# Designing a minibinder against glutaredoxin-like protein DUF836

The target is the glutaredoxin-like protein DUF836 from Actinomycetes.

Target sequence: MRTVKLTLIGKPGCHLCDDAREVIAGVRADAASRGVSTELEELDILQDPALARKYAEHIPVVQIGGKQHAIWRVDAVRLTAAIDKAARGGIFSQFVKDSPS

Starting binder sequence: LVRRVYREIERLVLVEGKTLSEGYEWLDQLAKRTGSPKLMELADRFQDIAFDRMMNEGIDDSPAGTLRERRAYLAELRAAADEIAQ

This is the structural model for those sequences.
């Protein structure tokens, strides 16, 4: 089974980022209770000027498998659905990924 | 009401130098506190505009163009505000 990788890009002191973190935590716990494994990486734009330049207007940014999922307000229902799709599509994506890239 | 809220977002971003993210946060909290369906719709439209531009334009790391990009985002938001206010 393939672990779904999540990335949260934000900064300290950001209320939207705090809200997003709480939503992600709840969704991850629910996914784990259903046997869907997730991995969360948090990036801080204050630690990387290039990251800040790229994302400062859009934080918090949520990515699934390195692909942009949402900005600013994160919806638990949509994130759950996207994680489930990524977990299922991991098998399908693995097949497609072995095609020319 | 919606047009007045738009102008405050414009002022926060263009005059006070806030980021679009910070302008959105202000709108989101106002919509939540008031329960206004029109402000909630404006917040949704703002999020959609910003996400779509990030996904389709790939113009999210141009420091020299920050003001021009903010003006472009705000022009689309203004159009949305006018539509909602109608």
């Amino acid at each position: 089974m393939r672990t779904v990788k999540l990335t949260l890009i934000g900064k300290p002191g950001c209320h939207l980022c705090d809200d997003a973190r709480e939503v992600i935590a709840g969704v991850r716990a629910d996914a784990a209770s259903r046997g869907v494994s997730t991995e969360l990486e948090e990036l801080d734009i204050l630690q990387d000027p290039a990251l800040a330049r790229k994302y400062a207007e859009h934080i918090p940014v949520v990515q699934i498998g390195g692909k942009q999922h949402a900005i600013w307000r994160v919806d638990a229902v949509r994130l759950t659905a996207a994680i489930d799709k990524a977990a299922r599509g991991g098998i399908f994506s693995q097949f497609v990924k072995d095609s020319p890239s | 009401l919606v047009r007045r809220v738009y102008r405050e977002i414009e002022r926060l971003v263009l005059v006070e130098g806030k980021t679009l993210s910070e302008g959105y946060e202000w709108l989101d909290q106002l919509a939540k506190r008031t329960g206004s369906p029109k402000l909630m719709e404006l917040a949704d439209r703002f999020q959609d505009i910003a996400f779509d531009r990030m996904m389709n334009e790939g113009i999210d790391d141009s420091p020299a163009g920050t003001l021009r990009e903010r003006r472009a985002y705000l022009a689309e938001l203004r159009a949305a505000a006018d539509e909602i206010a109608q």

All structures and binding changes here are computational predictions, not experimental observations.

## 1. Y24→I + E25→L + M54→S

In the starting design, our first baseline, Y24 lies against target L16, W72 and R73, and its helix 2 neighbor E25 also touches L16. On helix 3, M54 meets target H58, Q68 and I71.

Computed binding goes down sharply. The candidate has no reliable docked arrangement, so its contacts cannot be read. Shrinking both Y24 and M54 may remove too much packing surface.

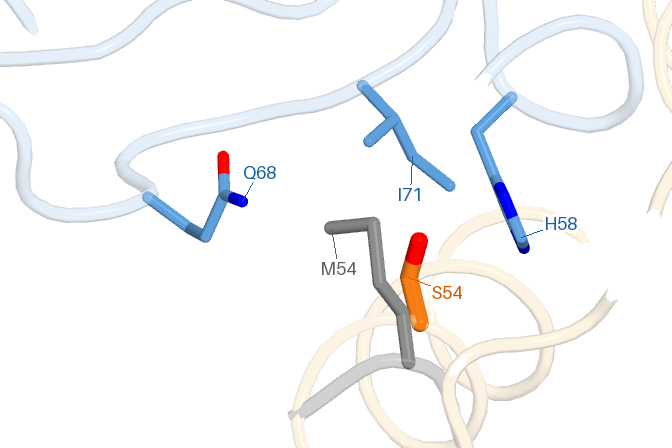
M54→S overlaid on the earlier pose near target H58, Q68 and I71, with the old side chain gray, the new one orange and target residues blue. The close-ups each come from a single predicted structure, whose polar contacts are dashed; the text follows the consensus of the predictions, so the two can differ.

## 2. L20→Q + T66→V

L20, on helix 2, packs against target E57 and W72 and forms a backbone hydrogen bond with E57. T66, on helix 4, only grazes that glutamate.

The pair is predicted to boost binding and becomes the baseline. Q20 keeps the hydrogen bond and the contact with target W72, while V66 makes no persistent contact. Binder S21 gains hydrogen bonds to the backbone of target E57 and H58, so the benefit may be indirect.

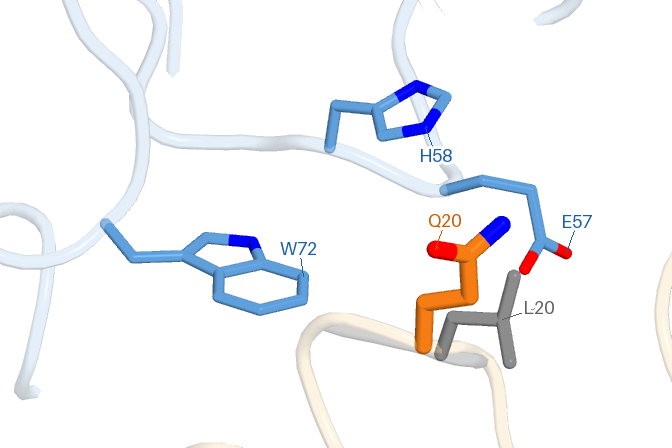
L20→Q beside target E57, H58 and W72.

## 3. E25→R + R70→E

E25 rests on target H15 and L16, while R70, on helix 4, forms a salt bridge with target E57.

This candidate is expected to be a weaker binder and is dropped. R25 retains only target L16, and E70 disengages. Replacing the positive partner of target E57 with another acid is a plausible cause, though both charges are reversed at once.

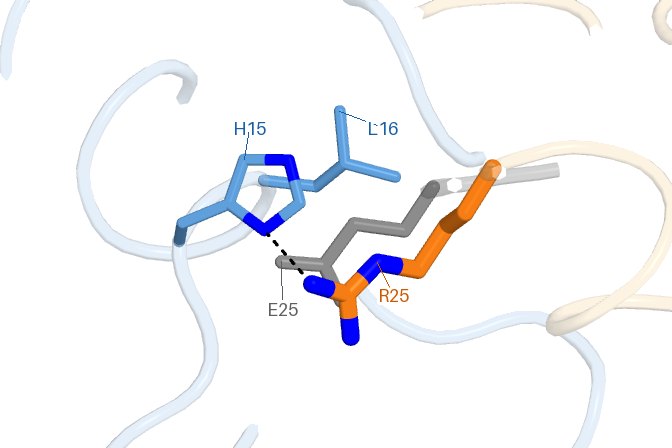
E25→R beside target H15 and L16.

## 4. F51→E + M54→F + E69→M

F51, on helix 3, covers target Q68 through I71, and M54 touches target H58, Q68 and I71. E69, on helix 4, has no lasting partner on the target.

Computed binding goes up, and all three swaps enter the baseline. E51 hydrogen-bonds to the backbone of target I71 and forms a salt bridge with target R78. F54 extends its predecessor's reach to target Y55 and V61, and M69 settles against target E57 and H58. Charge pairing and broader nonpolar packing could both contribute, so no single swap gets the credit.

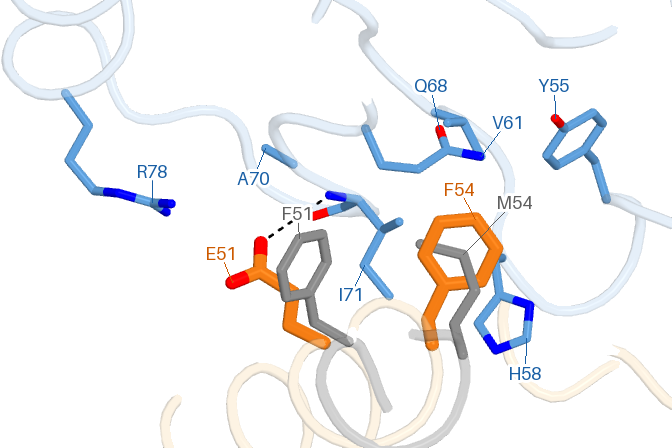
M54→F and F51→E among target Y55, H58, V61, Q68, I71 and R78.

## 5. Q47→R

Q47, on helix 3, hydrogen-bonds to the backbone of target I71 and R73 and packs against R73.

The swap is predicted to be harmful and is rejected. R47 touches target W72 and R73, but loses the hydrogen bonds and brings positive charge close to target R73 and R78. A neutral amide probably suits this site because it can pair with the backbone without repelling the arginines.

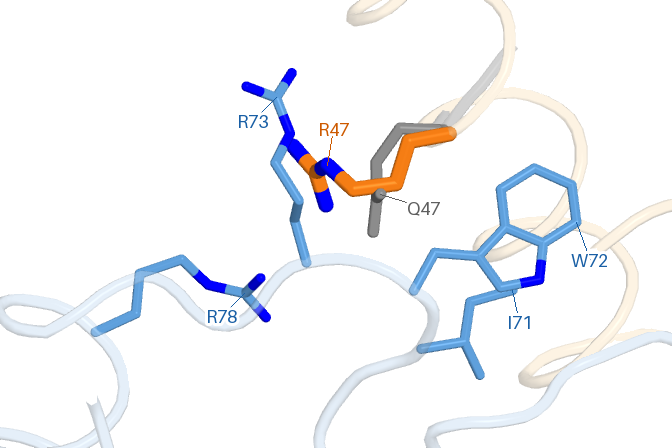
Q47→R near target I71, W72, R73 and R78.

## 6. F54→W + M55→F

F54 sits among target Y55, H58, V61, Q68 and I71. Next along helix 3, M55 lies across target Q68, H69 and A70.

The pair is predicted to diminish binding, so the baseline stands. Both larger residues keep the old partners, with W54 adding a hydrogen bond to target H58 and F55 reaching target I71. However, binder E51 loses its salt bridge to target R78. The added bulk may disturb a fit that is already snug.

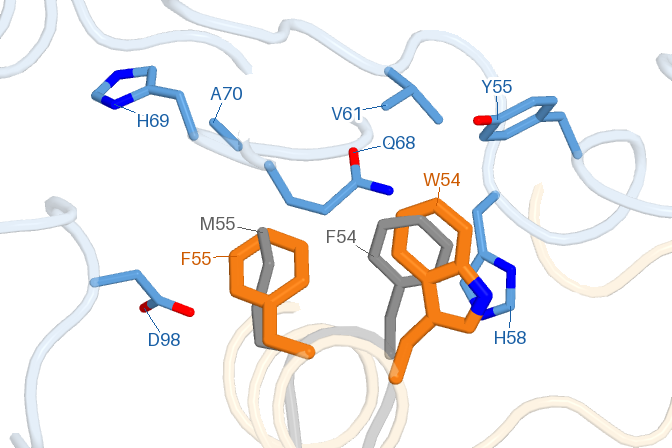
F54→W and M55→F against target Y55, H58, V61, Q68, H69 and A70.

## 7. Q20→L

Q20 makes a backbone hydrogen bond with target E57 and leans on target W72.

Restoring leucine is predicted to be helpful, and this candidate becomes the baseline. L20 keeps both interactions and packs against target E57 again, probably because its compact, nonpolar branch fits between the glutamate and the tryptophan. This suggests that the gain in candidate 2 comes from T66→V, although other positions have changed since.

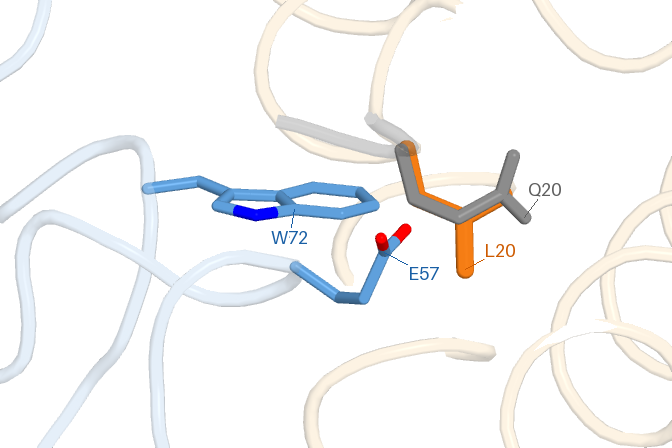
Q20→L beside target E57 and W72.

## 8. E25→T + E51→K + D61→S

E25 touches target H15 and L16 and hydrogen-bonds to the H15 backbone. E51 engages target I71 and R78, and the binder's loop residue D61 rests on target R53.

Computed binding goes down, and the swaps are discarded. S61 keeps its contact, but T25 holds only target L16. K51 loses the hydrogen bond to target I71 and faces target R78 with a like charge. Turning attraction into repulsion likely accounts for some of the decline.

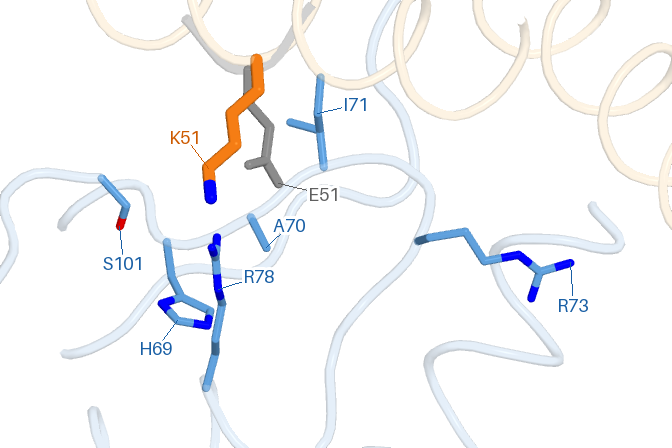
E51→K near target I71, R73 and R78.

## 9. L20→R + E25→Y + D44→E

L20 packs on target E57 and W72, E25 engages target H15 and L16, and D44, on helix 3, forms a salt bridge with target R73.

The result is expected to be a much weaker binder and is set aside. R20 gains a salt bridge to target E57, but Y25 loses the hydrogen bond to target H15 and E44 loses hold of target R73. Binder E22 also parts from target K11. These losses may outweigh the new ion pair.

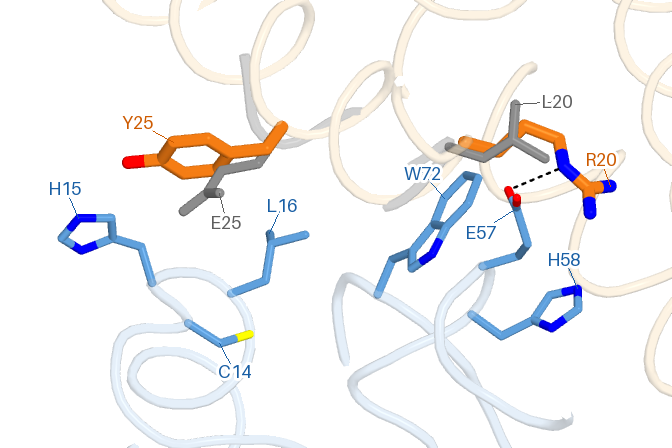
L20→R and E25→Y near target H15, L16, E57 and W72.

## 10. S21→M + Y24→E + D61→I

S21, on helix 2, packs on target I59 and W72 and hydrogen-bonds to the backbone of target E57 and I59. Y24 touches target L16 and W72 and hydrogen-bonds to target R73. D61 meets target R53.

Together the swaps are predicted to be harmful, and none is kept. M21 reaches target C14 and L16, E24 forms a salt bridge with target R73, and I61 stays on target R53. But methionine lacks serine's hydroxyl, and the bond to target I59 disappears. That loss, or removal of the tyrosine ring, may be responsible.

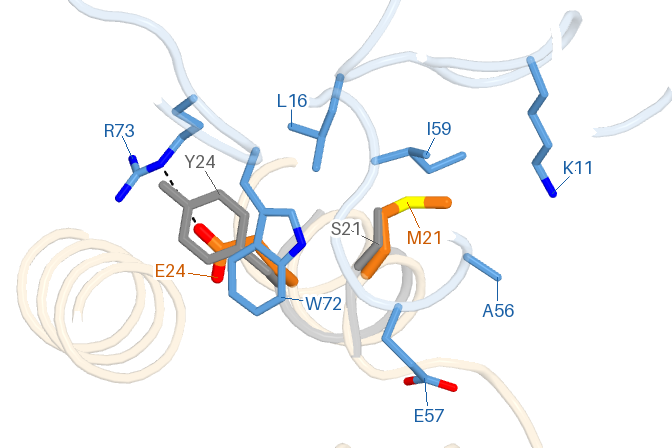
S21→M and Y24→E among target L16, E57, I59, W72 and R73.

## 11. T19→I + L20→F

T19, in the loop before helix 2, touches target E57. L20 packs on both that residue and target W72.

Computed binding goes down steeply, leaving the baseline unchanged. I19 adds contact with target I59, but F20 no longer packs on target E57, and binder Y24 and E25 lose their hydrogen bonds to the target. A rigid ring may fit poorly at position 20, though I19 could share the blame.

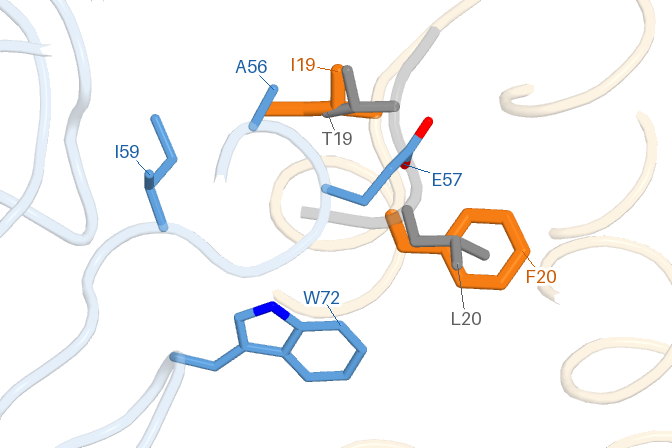
L20→F and T19→I near target E57, I59 and W72.

## 12. E25→Y + A50→F

E25 lies against target H15 and L16, with a hydrogen bond to the H15 backbone. A50, on helix 3, touches target W72.

The pair is predicted to diminish binding greatly and is rejected. Y25 again loses the hydrogen bond. F50 spreads across target E57, H58, I71 and W72, while binder S21 loses its packing on target I59. A large ring in alanine's place may crowd the center of the interface.

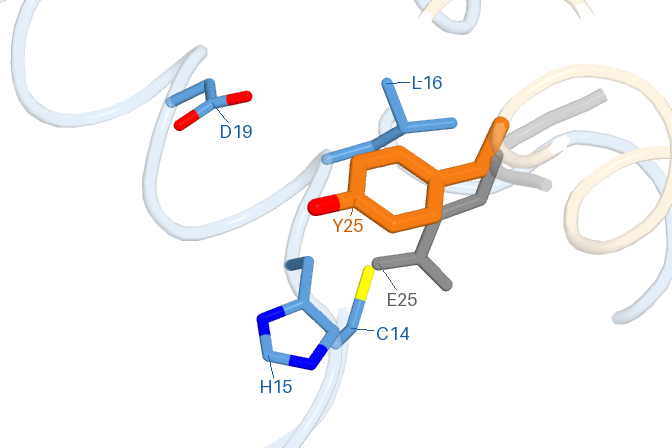
E25→Y near target C14, H15, L16 and D19.

## 13. A43→G + Y73→R

A43, on helix 3, only brushes target R73. The binder's Y73, on helix 4, packs against target H58 and hydrogen-bonds to it.

The swaps are predicted to be harmless but bring no clear gain, so the baseline stays. Neither new residue keeps a stable contact. The tyrosine's interactions therefore seem dispensable, perhaps because binder F54 and M69 also cover target H58.

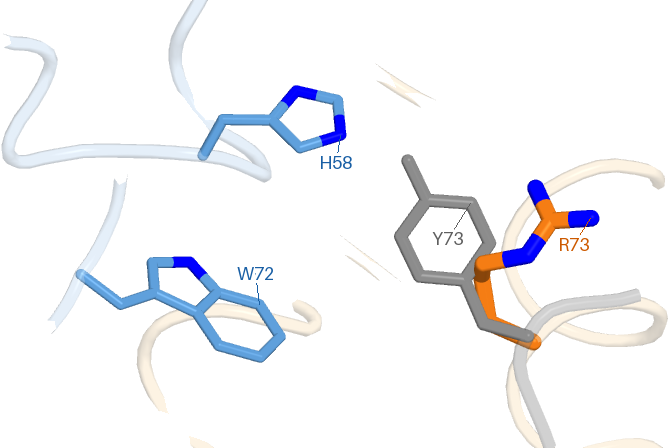
Binder Y73→R near target H58 and W72.

## 14. F46→W + F54→N + I59→M

F46, on helix 3, touches target W72, and F54 fills the patch formed by target Y55, H58, V61, Q68 and I71. The binder's loop residue I59 meets target K54.

This candidate is expected to be a far weaker binder and is dropped. W46 and M59 keep their partners. N54 hydrogen-bonds to target Q68 but packs only on target H58, and binder M55 pulls away from target Q68 and H69. A small polar side chain probably leaves this patch underfilled.

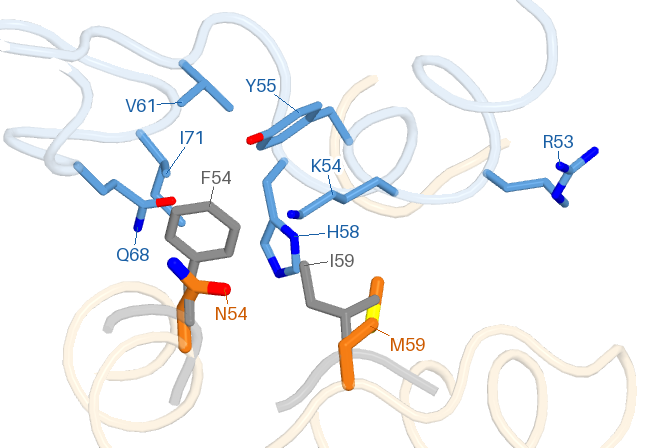
F54→N and I59→M near target K54, Y55, H58, V61, Q68 and I71.

## 15. F46→L + F54→H

F46 rests on target W72, while F54 spans the neighboring patch, including target Y55 and V61.

The pair is predicted to be very harmful and is not retained. L46 still touches target W72. H54 hydrogen-bonds to target Q68 but misses target Y55 and V61, as asparagine does. This points to a need for nonpolar reach at position 54, though both candidates also alter F46.

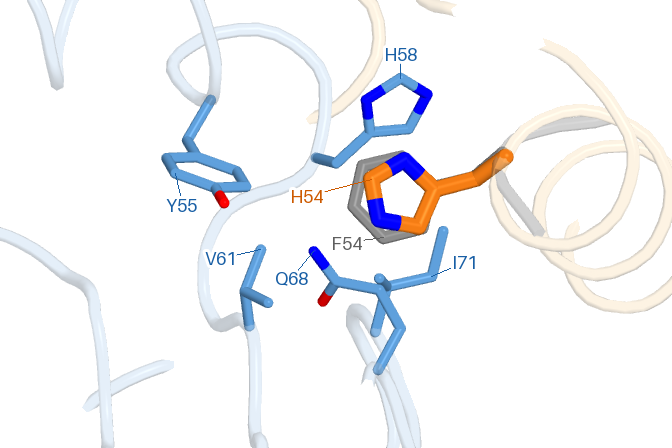
F54→H among target Y55, H58, V61, Q68 and I71.

## 16. L20→Y

L20 packs against target E57 and W72 and makes a backbone hydrogen bond with E57.

Computed binding goes down markedly, so leucine stays. Y20 keeps the hydrogen bond but stops packing on target E57, and binder S21 loses contact with target W72. This lone swap supports the inference from candidate 11 that an aromatic ring fits badly here.

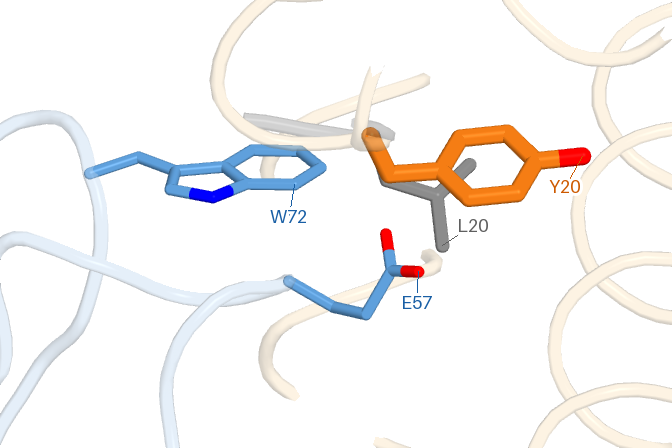
L20→Y beside target E57 and W72.

## 17. E22→Y

E22, on helix 2, forms a salt bridge with target K11.

The swap is predicted to be harmless, with binding about the same, and the baseline is kept. Y22 finds no regular partner, and binder S21 again loses contact with target W72. The salt bridge apparently contributes little, as is common for ion pairs exposed to water. Neither of these lost contacts, alone, is thus likely to explain the large declines in earlier candidates.

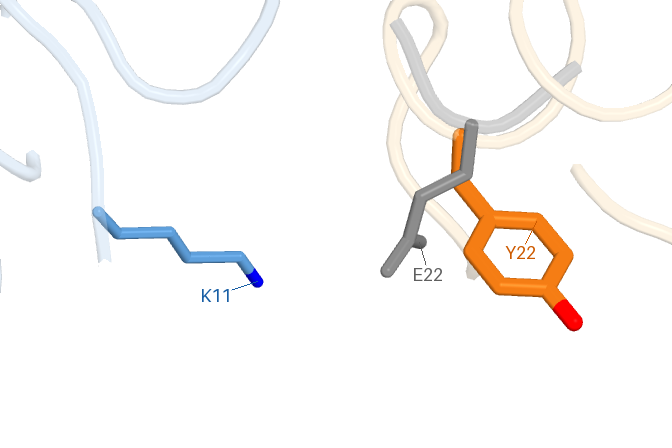
E22→Y near target K11.

## 18. E25→P + R70→A

E25 packs on target H15 and L16 and hydrogen-bonds to the H15 backbone. R70 lies against target E57 in a salt bridge.

These swaps are predicted to diminish binding severely and are discarded. P25 touches only target L16, and A70 loses target E57. Proline lacks a backbone amide hydrogen and may distort helix 2, while alanine cannot pair with the glutamate. Either defect could matter.

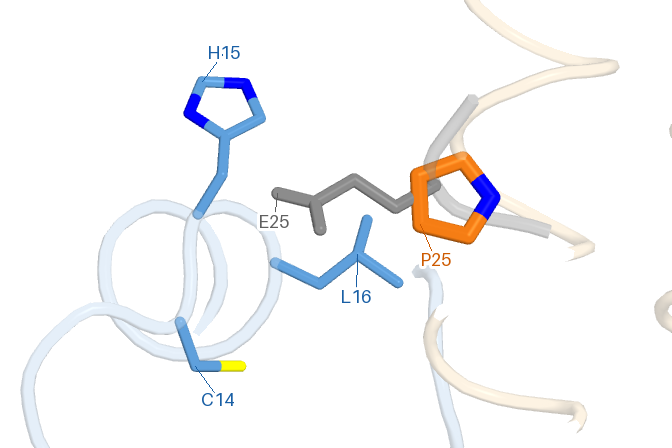
E25→P near target C14, H15 and L16.

## What the predictions favor

Candidate 7 is the best design overall and is expected to be a much stronger binder than the start, with a confidently modelled interface. It carries F51→E + M54→F + T66→V + E69→M, and its V66 now packs on target E57.

Final binder sequence: LVRRVYREIERLVLVEGKTLSEGYEWLDQLAKRTGSPKLMELADRFQDIAEDRFMNEGIDDSPAGVLRMRRAYLAELRAAADEIAQ

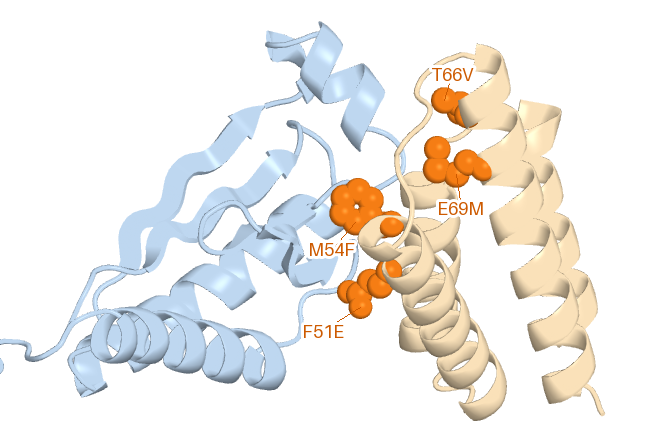
The final complex, with the target pale blue, the binder pale orange and side chains that differ from the start shown as orange spheres.

The predictions favor a close fit around target W72 and E57, with leucine at binder position 20, a small hydrogen-bonding serine at 21, tyrosine at 24, phenylalanine at 46 and alanine at 50. Phenylalanine at binder position 54 suits the patch around target Y55, V61 and I71, supported by methionines at binder positions 55 and 69.

Around this packing, the favored design places binder Q47 against the target backbone, E25 at target H15, D28 and D44 at target R73, E51 at target R78, and R70 at target E57. Binder positions 22, 43 and 73 appear tolerant.

The clearest swaps to avoid are tyrosine at binder position 20 and arginine at 47. Combined swaps also argue, less directly, against small or polar residues at 54, added bulk at 50 or 54–55, positive charge at 51, and replacing E25 or R70. On this target, extra contacts often fail to raise predicted binding when they come at the expense of existing packing or polar pairs.